# Reshaping a nanobody's loops against a DUF1878 protein

Target, a DUF1878 domain-containing protein from Bacillaceae: MEDIIKRLEMLEYHQQLLIQMVDKNRHEFDWLIIKNRLTKEETAEFFELCEELNKKYQEQKADGFVFHVPLFQEFEKRLHSKLDCKEVIAACIKQGLYKELMIQLYKNLSN

Starting nanobody (VHH): DVQLVESGGGLVQPGGSLRLSCAASESTHGIYLMAWYRQGPGEQRELVAVIFVSDKTKYADSVKGRFTISRDNAKNMVYLLMSNLRPEDTAVYYCNRSSDGPWGQGTQVTVSS

In silico complex, binder last:
Amino acid sequence: MEDIIKRLEMLEYHQQLLIQMVDKNRHEFDWLIIKNRLTKEETAEFFELCEELNKKYQEQKADGFVFHVPLFQEFEKRLHSKLDCKEVIAACIKQGLYKELMIQLYKNLSN
Amino acid sequence: DVQLVESGGGLVQPGGSLRLSCAASESTHGIYLMAWYRQGPGEQRELVAVIFVSDKTKYADSVKGRFTISRDNAKNMVYLLMSNLRPEDTAVYYCNRSSDGPWGQGTQVTVSS
């Protein structure tokens, strides 16, 4: 038990050093994973949500009309509580993850 | 940017099998999902299979039980094993990490007797 704790402390220290060495440009979403301590499973859940919403978006776009407010409401409702909606949308746009969808969701952000 | 190159397509008889490959130009460790899409002539591109960073997989209903997506991170490869192929599986198959694109050349799969 103590060996595991000391190993975790060492890894966290090494992680802090690596974070300071990394240029965070083009890695804005990766940074949110680290900052908010998302697990692989939680990250997969986020991308599963994005794929579901992107499917809906692409179907609506093909039909000639996009209901961006309901898409945003579903995203906001289902987004993991560790993630801030505004930060995630901005990070995805900057990193090129679901960019078209995220631009539609961005229209609903209040500032 | 990660470049993705599809291969392994070809002509196959109904009931046959093919394995498609997707080679990534860089490590796949920072890629949160990889997916296979297909597009038939005059049709919209549709999701076929996805594998997430957690190794969870999902499939389109039309291919469940016949297709298997997998990956090999050591080789930076994603695979689509297609079994019991049908004429309606005829399409250009693309791999990507996002349904938005950009899209490569794809690999043609033709299922014909």

The site was largely helical. Nanobody Tyr32 and Leu33 in CDR1 met a hydrophobic patch around target Phe47, CDR2 lay along the helix bearing target Ala44, Glu48 and Glu52, and CDR3 reached the target segment from Gly96 to Glu100.

All structures and binding effects here were predicted by a model, not measured in experiments. Each mutant was built on and compared with the reference, the best design so far. Substitutions are always in the nanobody, and numbering is sequential along each chain, not an antibody scheme.

## H29E and S54N

Nanobody His29 had no steady contact, while Ser54 in CDR2 rested on target Glu41. The mutant ranked better and became the reference. Its Asn54 hydrogen-bonded to target Glu41 and also reached Ala44, and its Asp100 gained a bond to the target Tyr98 backbone. The longer amide plausibly helped, although the nanobody's Glu29, still out of contact, could have contributed.

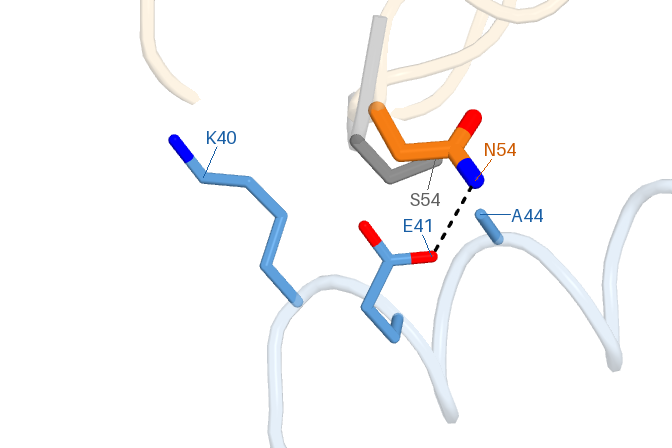
S54N beside target Lys40, Glu41 and Ala44, with the old side chain gray, the new one orange and target residues blue. In every panel, a dashed line is a polar contact in that particular model; the description keeps to bonds found in a majority of the models.

## N54R and S99Y

Nanobody Asn54 bonded to target Glu41, and Ser99 in CDR3 only grazed target Asn54 and Tyr98. This pair ranked far worse, with no reliable binding pose. Arginine might have paired with the glutamate, but both replacements added bulk, which may have crowded the interface.

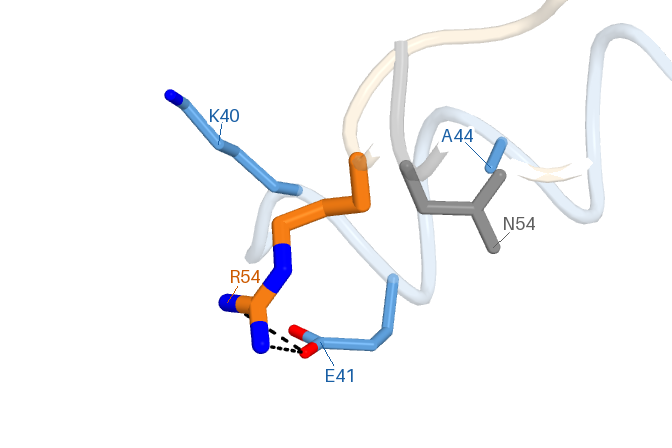
N54R near target Lys40, Glu41 and Ala44.

## Y32P and F52L

Nanobody Tyr32 packed against target Phe29, Thr43, Phe47 and Leu97 and hydrogen-bonded to Asp30; nanobody Phe52 covered target Phe47 and Glu48. The mutant underperformed in silico. The pose shifted, leaving its Pro32 against target Asp30, Ile33 and Phe47, and its Leu52 against target Ala44 and Phe47. New polar contacts elsewhere apparently could not offset losing both aromatic rings.

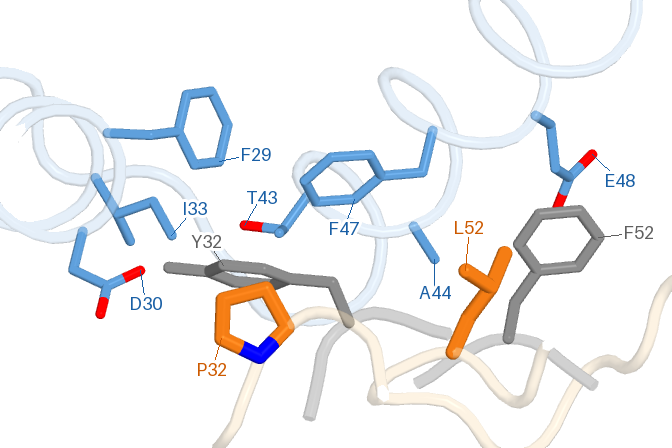
Y32P and F52L with target Phe29, Asp30, Ile33, Ala44, Phe47 and Glu48.

## Y32T, S98A, S99N and D100G

Nanobody Tyr32 filled the patch by target Phe47. In CDR3, Ser98 and Ser99 made glancing contacts, while Asp100 bonded to the backbone of target Tyr98 and Lys99. The mutant came out behind in the prediction. Its Ala98 and Asn99 gained packing and hydrogen bonds, but Thr32 kept only target Phe47 and Gly100 hardly reached the target, losses that probably outweighed the gains.

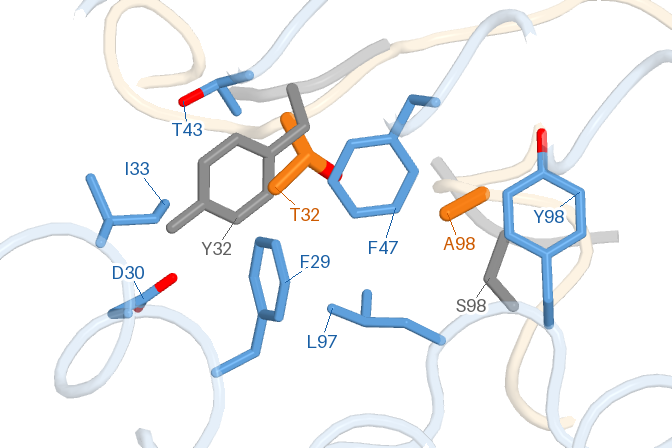
Y32T and S98A with target Phe29, Asp30, Phe47, Leu97 and Tyr98.

## N54W and S99M

The nanobody's Asn54 lay against target Glu41 and Ala44, and its Ser99 skimmed target Tyr98. These substitutions ranked far lower, and the model could not place the nanobody with confidence. Larger side chains at these two positions had again fared badly, suggesting limited room at one or both.

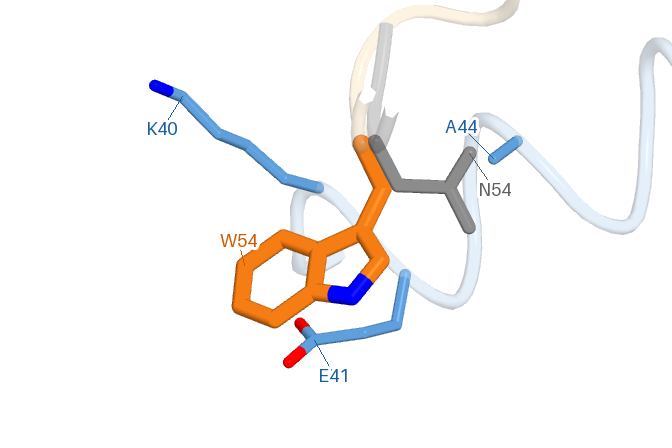
N54W alongside target Lys40, Glu41 and Ala44.

## Y32R and K56E

Nanobody Tyr32 sat among mostly hydrophobic neighbors, and Lys56 in CDR2 formed a salt bridge with target Glu48. The mutant was predicted to destabilize the complex severely, and no dependable pose emerged. Either change could explain it: one put a charge in a greasy patch, and the other set acid against acid.

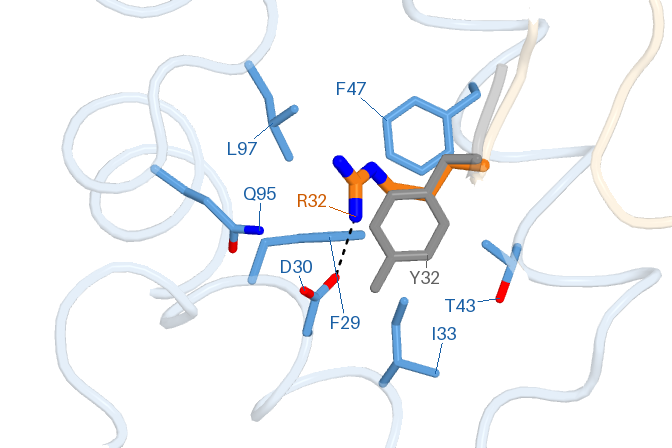
Y32R among target Phe29, Asp30, Ile33, Phe47 and Leu97.

## Y32F, F52Y, V53S and S99A

Nanobody Tyr32 bonded to target Asp30, Phe52 lay on target Phe47 and Glu48, Val53 touched target Lys40 and Ala44, and Ser99 made little contact. Together the substitutions ranked far worse, without a trustworthy pose. Each looked modest, but removing a bonding hydroxyl and adding others at packing positions may have mismatched polarity across the interface.

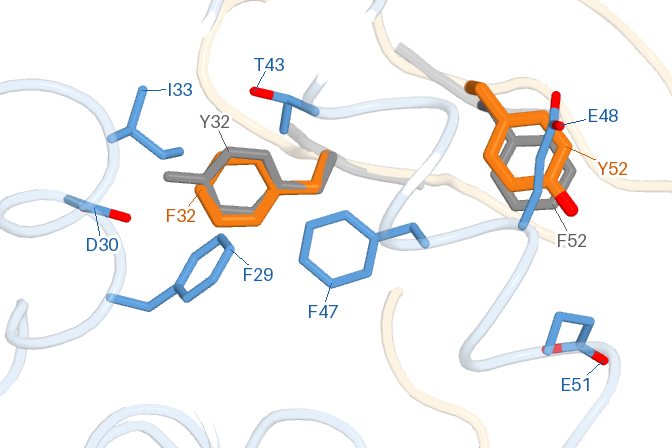
Y32F and F52Y with target Phe29, Asp30, Phe47, Glu48 and Glu51.

## S98N and S99P

Both CDR3 serines only brushed target Tyr98, with nanobody Ser99 also near target Asn54. The mutant outperformed the reference in silico and replaced it. Its Asn98 hydrogen-bonded to the target Gly96 backbone, and its Pro99 packed on target Tyr98. Proline suits an aromatic face and may have stiffened the loop, though neither substitution was tested alone.

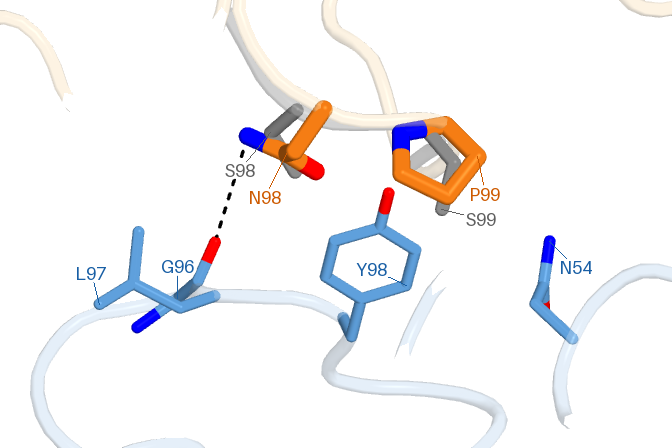
S98N and S99P beside target Asn54, Gly96, Leu97 and Tyr98.

## Y32D, L33F, F52L and D100N

Nanobody Tyr32, Leu33 and Phe52 surrounded target Phe47, and nanobody Asp100 now bonded to the target backbone from Tyr98 to Glu100. The mutant ranked far lower and had no credible pose. The hydrophobic cluster had been rebuilt all at once, with an acid placed near target Asp30, which likely overwhelmed any relief from removing a charge beside target Glu100.

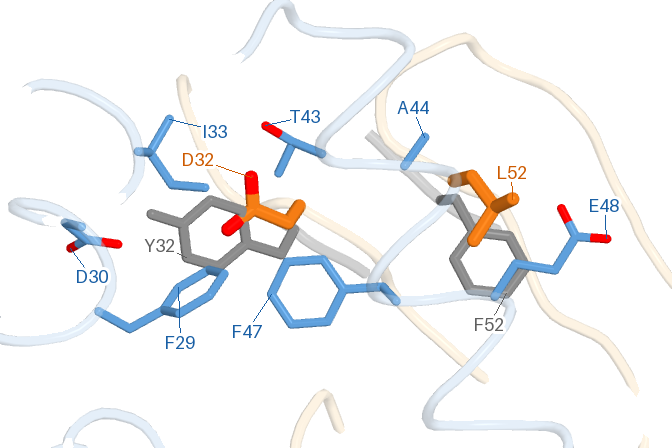
Y32D and F52L with target Phe29, Asp30, Ala44, Phe47 and Glu48.

## Y32H and D100Y

Nanobody Tyr32 spanned the hydrophobic patch, and Asp100 held the target backbone around Lys99. This mutant came out behind in the prediction. Its His32 kept the bond to target Asp30 but packed only on Phe47. Its Tyr100 traded the backbone bonds for bonds to target Asn54 and Gln58, while packing on Tyr98 and Glu100. The smaller ring at 32, the lost backbone grip or both probably accounted for the drop.

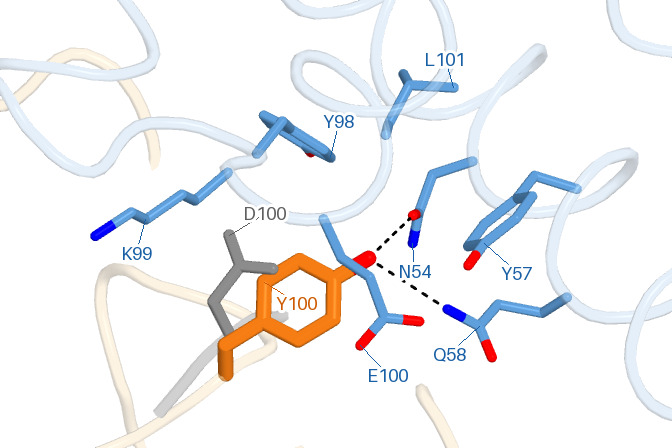
D100Y near target Asn54, Gln58, Tyr98, Lys99 and Glu100.

## Y32W and K58Y

The nanobody's Tyr32 lay between target Phe29 and Phe47, and its Lys58 in CDR2 paired with target Glu52. The substitutions were predicted to destabilize the complex sharply, leaving the pose unresolved. Tryptophan may have been too wide for the patch, and tyrosine could not supply a salt bridge.

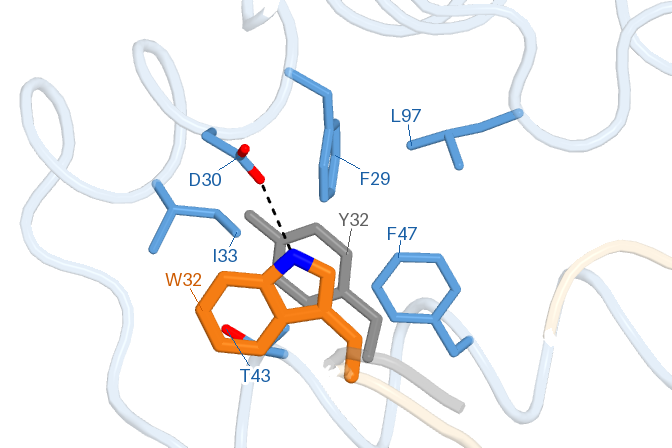
Y32W among target Phe29, Asp30, Thr43, Phe47 and Leu97.

## Y32R and F52M

Nanobody Tyr32 and Phe52 both pressed on target Phe47. The mutant underperformed badly in silico, with no convincing placement. Flexible chains, one of them charged, were presumably poor stand-ins for flat rings against an aromatic residue.

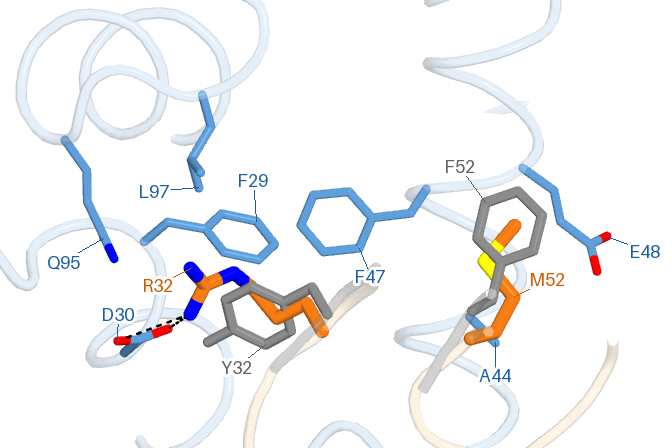
Y32R and F52M with target Phe29, Asp30, Phe47, Glu48 and Leu97.

## V53I and N98I

Nanobody Val53 touched target Lys40 and Ala44, and nanobody Asn98 bonded to the target Gly96 backbone. The mutant ranked about level with the reference, which was kept. Its Ile53 had the same partners as valine, while its Ile98 lost the bond and only skimmed target Gly96 and Leu97. That bond seemed dispensable, unless a gain at 53 masked its loss.

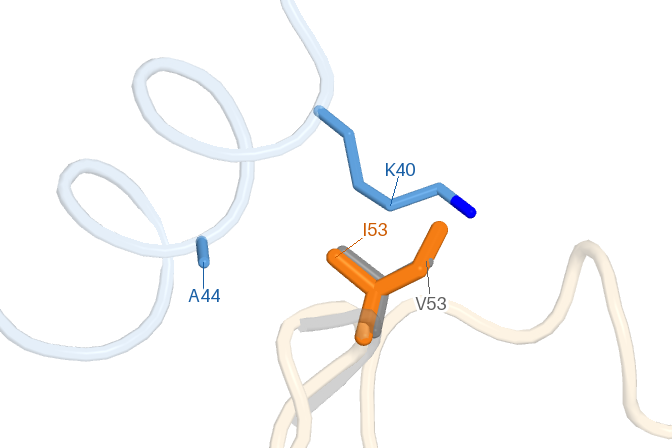
V53I against target Lys40 and Ala44.

## Y32V, L33Y, V53Y and N54D

Nanobody Tyr32 and Leu33 packed around target Phe47, while Val53 and Asn54 sat by target Ala44, the asparagine also bonding to Glu41. This combination ranked far worse, and its binding mode was uncertain. Likely liabilities included a gap at 32, crowding at 33 and 53, and an aspartate facing target Glu41.

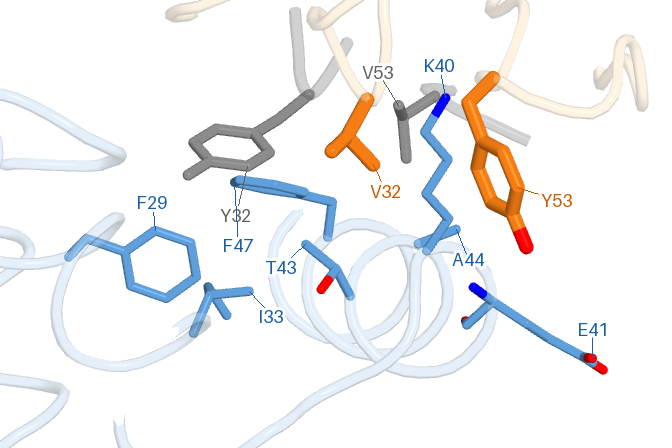
Y32V and V53Y with target Phe29, Lys40, Glu41, Ala44 and Phe47.

## T28I, I31F, V53I and T57L

Of these nanobody residues, only Val53 had steady partners, target Lys40 and Ala44; Thr28 and Ile31 in CDR1 and Thr57 in CDR2 had none. The mutant ranked higher and became the reference. Its Ile53 kept the same partners and the other three stayed out of contact, so their contacts did not explain the gain. An effect on loop shape was possible.

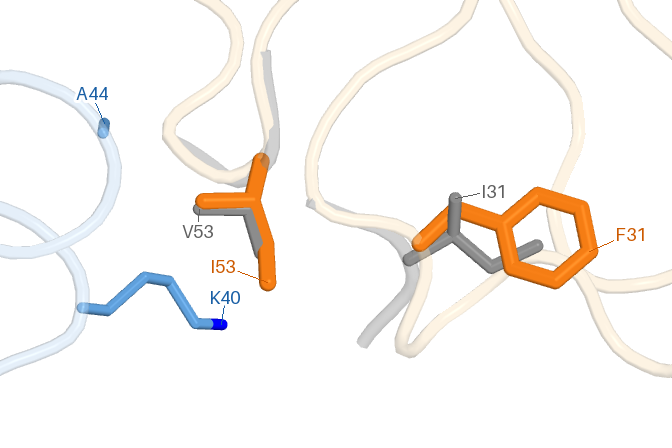
V53I and I31F, with target Lys40 and Ala44.

## Y32L, L33G, N54K and D100Y

The nanobody's Tyr32 and Leu33 covered target Phe47, its Asn54 now touched only target Ala44, and its Asp100 bonded to the target backbone. The mutant fell far behind in the prediction and gave no reliable pose. Shrinking both CDR1 residues probably hollowed out the hydrophobic contact, while bulk was added at the other two positions.

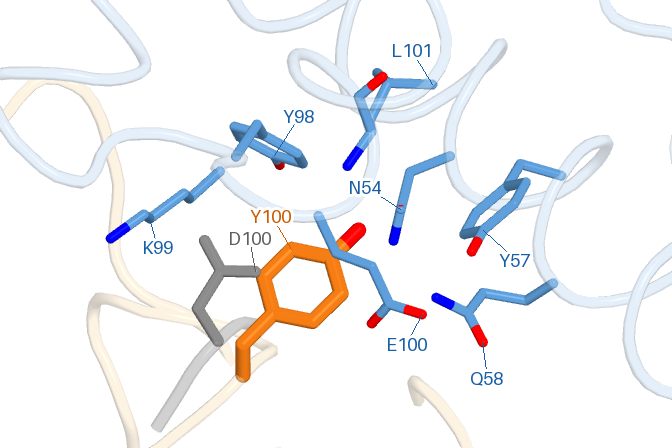
D100Y, laid onto the reference pose, near target Asn54, Gln58, Tyr98 and Glu100.

## F52L, K58N, N98T and D100T

Nanobody Phe52 packed on target Phe47, Glu48 and Glu51, and nanobody Asp100 held the backbone around target Lys99. The nanobody's Lys58 and Asn98 made only slight contacts. The mutant ranked far lower. Its Thr98 gained packing on target Leu97 and Tyr98, but Leu52 kept only target Glu48, and Asn58 and Thr100 scarcely touched the target. The lost ring and backbone bonds were the likeliest causes.

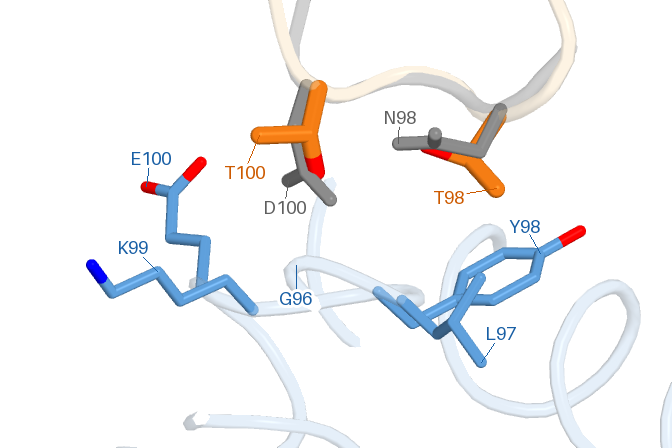
D100T and N98T along target Gly96, Leu97, Tyr98, Lys99 and Glu100.

## L33F, I53L, K56R and P99I

Nanobody Leu33 touched target Phe47 and Tyr98, Ile53 target Lys40 and Ala44, Lys56 target Glu48, and Pro99 target Tyr98. The mutant underperformed by a wide margin in silico. Its Phe33 and Ile99 kept their partners, Leu53 swapped target Ala44 for Thr43, and Arg56 added a salt bridge to target Glu41. However, nanobody Asp100 lost its hold on target Tyr98, perhaps because CDR3 was displaced; the contacts only partly explained so large a drop.

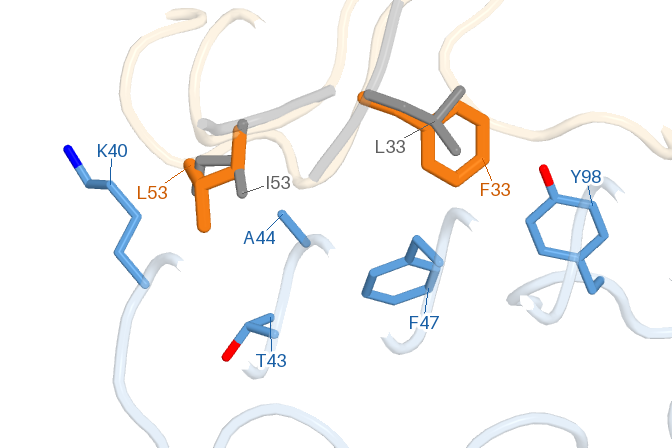
I53L and L33F with target Lys40, Thr43, Ala44, Phe47 and Tyr98.

## F52Y and N54K

The nanobody's Phe52 lay across target Phe47, Glu48 and Glu51, and its Asn54 rested on target Ala44. The pair ranked far worse. Its Tyr52 lost target Glu51, and its Lys54 moved to target Lys40 and Glu41 without forming a salt bridge. Nanobody Lys58 regained its bridge to target Glu52, but a poorly accommodated hydroxyl or neighboring positive charges may have cost more.

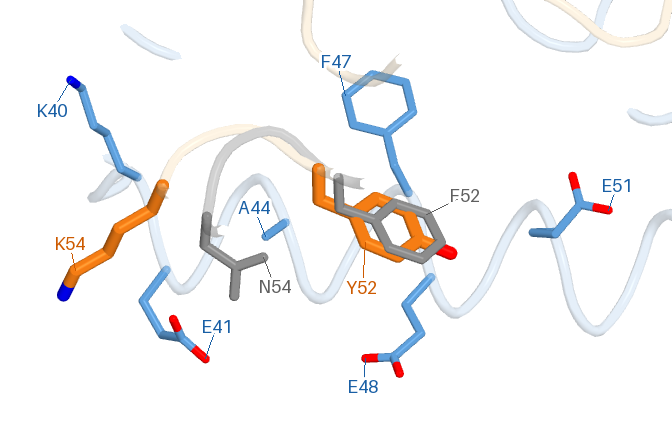
F52Y and N54K with target Lys40, Glu41, Ala44, Phe47, Glu48 and Glu51.

## The final design and what the predictions favored

The best design carried T28I, H29E, I31F, V53I, S54N, T57L, S98N and S99P. It ranked far better than the start, with a confidently predicted interface.

Final nanobody: DVQLVESGGGLVQPGGSLRLSCAASESIEGFYLMAWYRQGPGEQRELVAVIFINDKLKYADSVKGRFTISRDNAKNMVYLLMSNLRPEDTAVYYCNRNPDGPWGQGTQVTVSS

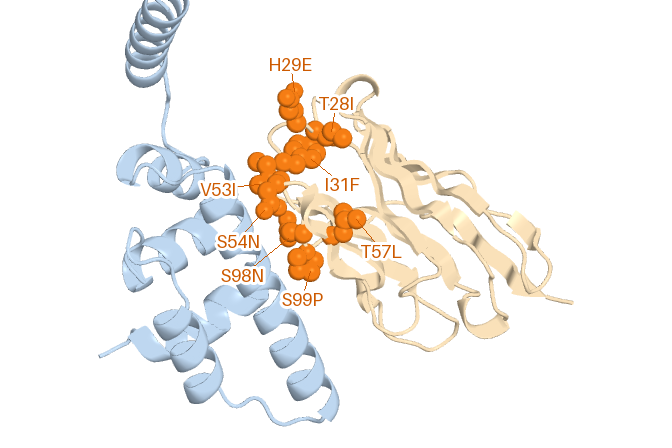
The whole final complex, with the target pale blue, the nanobody pale orange and side chains that differ from the start as orange spheres.

The predictions favored enclosing target Phe47 with tyrosine at nanobody position 32, leucine at 33 and phenylalanine at 52, the tyrosine also bonding to target Asp30. Every mutant that changed any of these ranked lower, although no substitution was tested alone.

Along the helix, they favored valine or isoleucine at nanobody position 53 and a compact asparagine at 54, both against target Ala44, plus lysine at 56 opposite target Glu48. In CDR3, they favored proline at 99 against target Tyr98 and aspartate at 100 bonding to the target backbone, despite the nearby target Glu100. Nanobody position 98 appeared more tolerant.

The changes to avoid, on these predictions, were resizing or charging the cluster around target Phe47, putting bulky or charged residues at nanobody position 54, turning acids toward the glutamate-rich helix, and trading the CDR3 backbone bonds for side-chain contacts.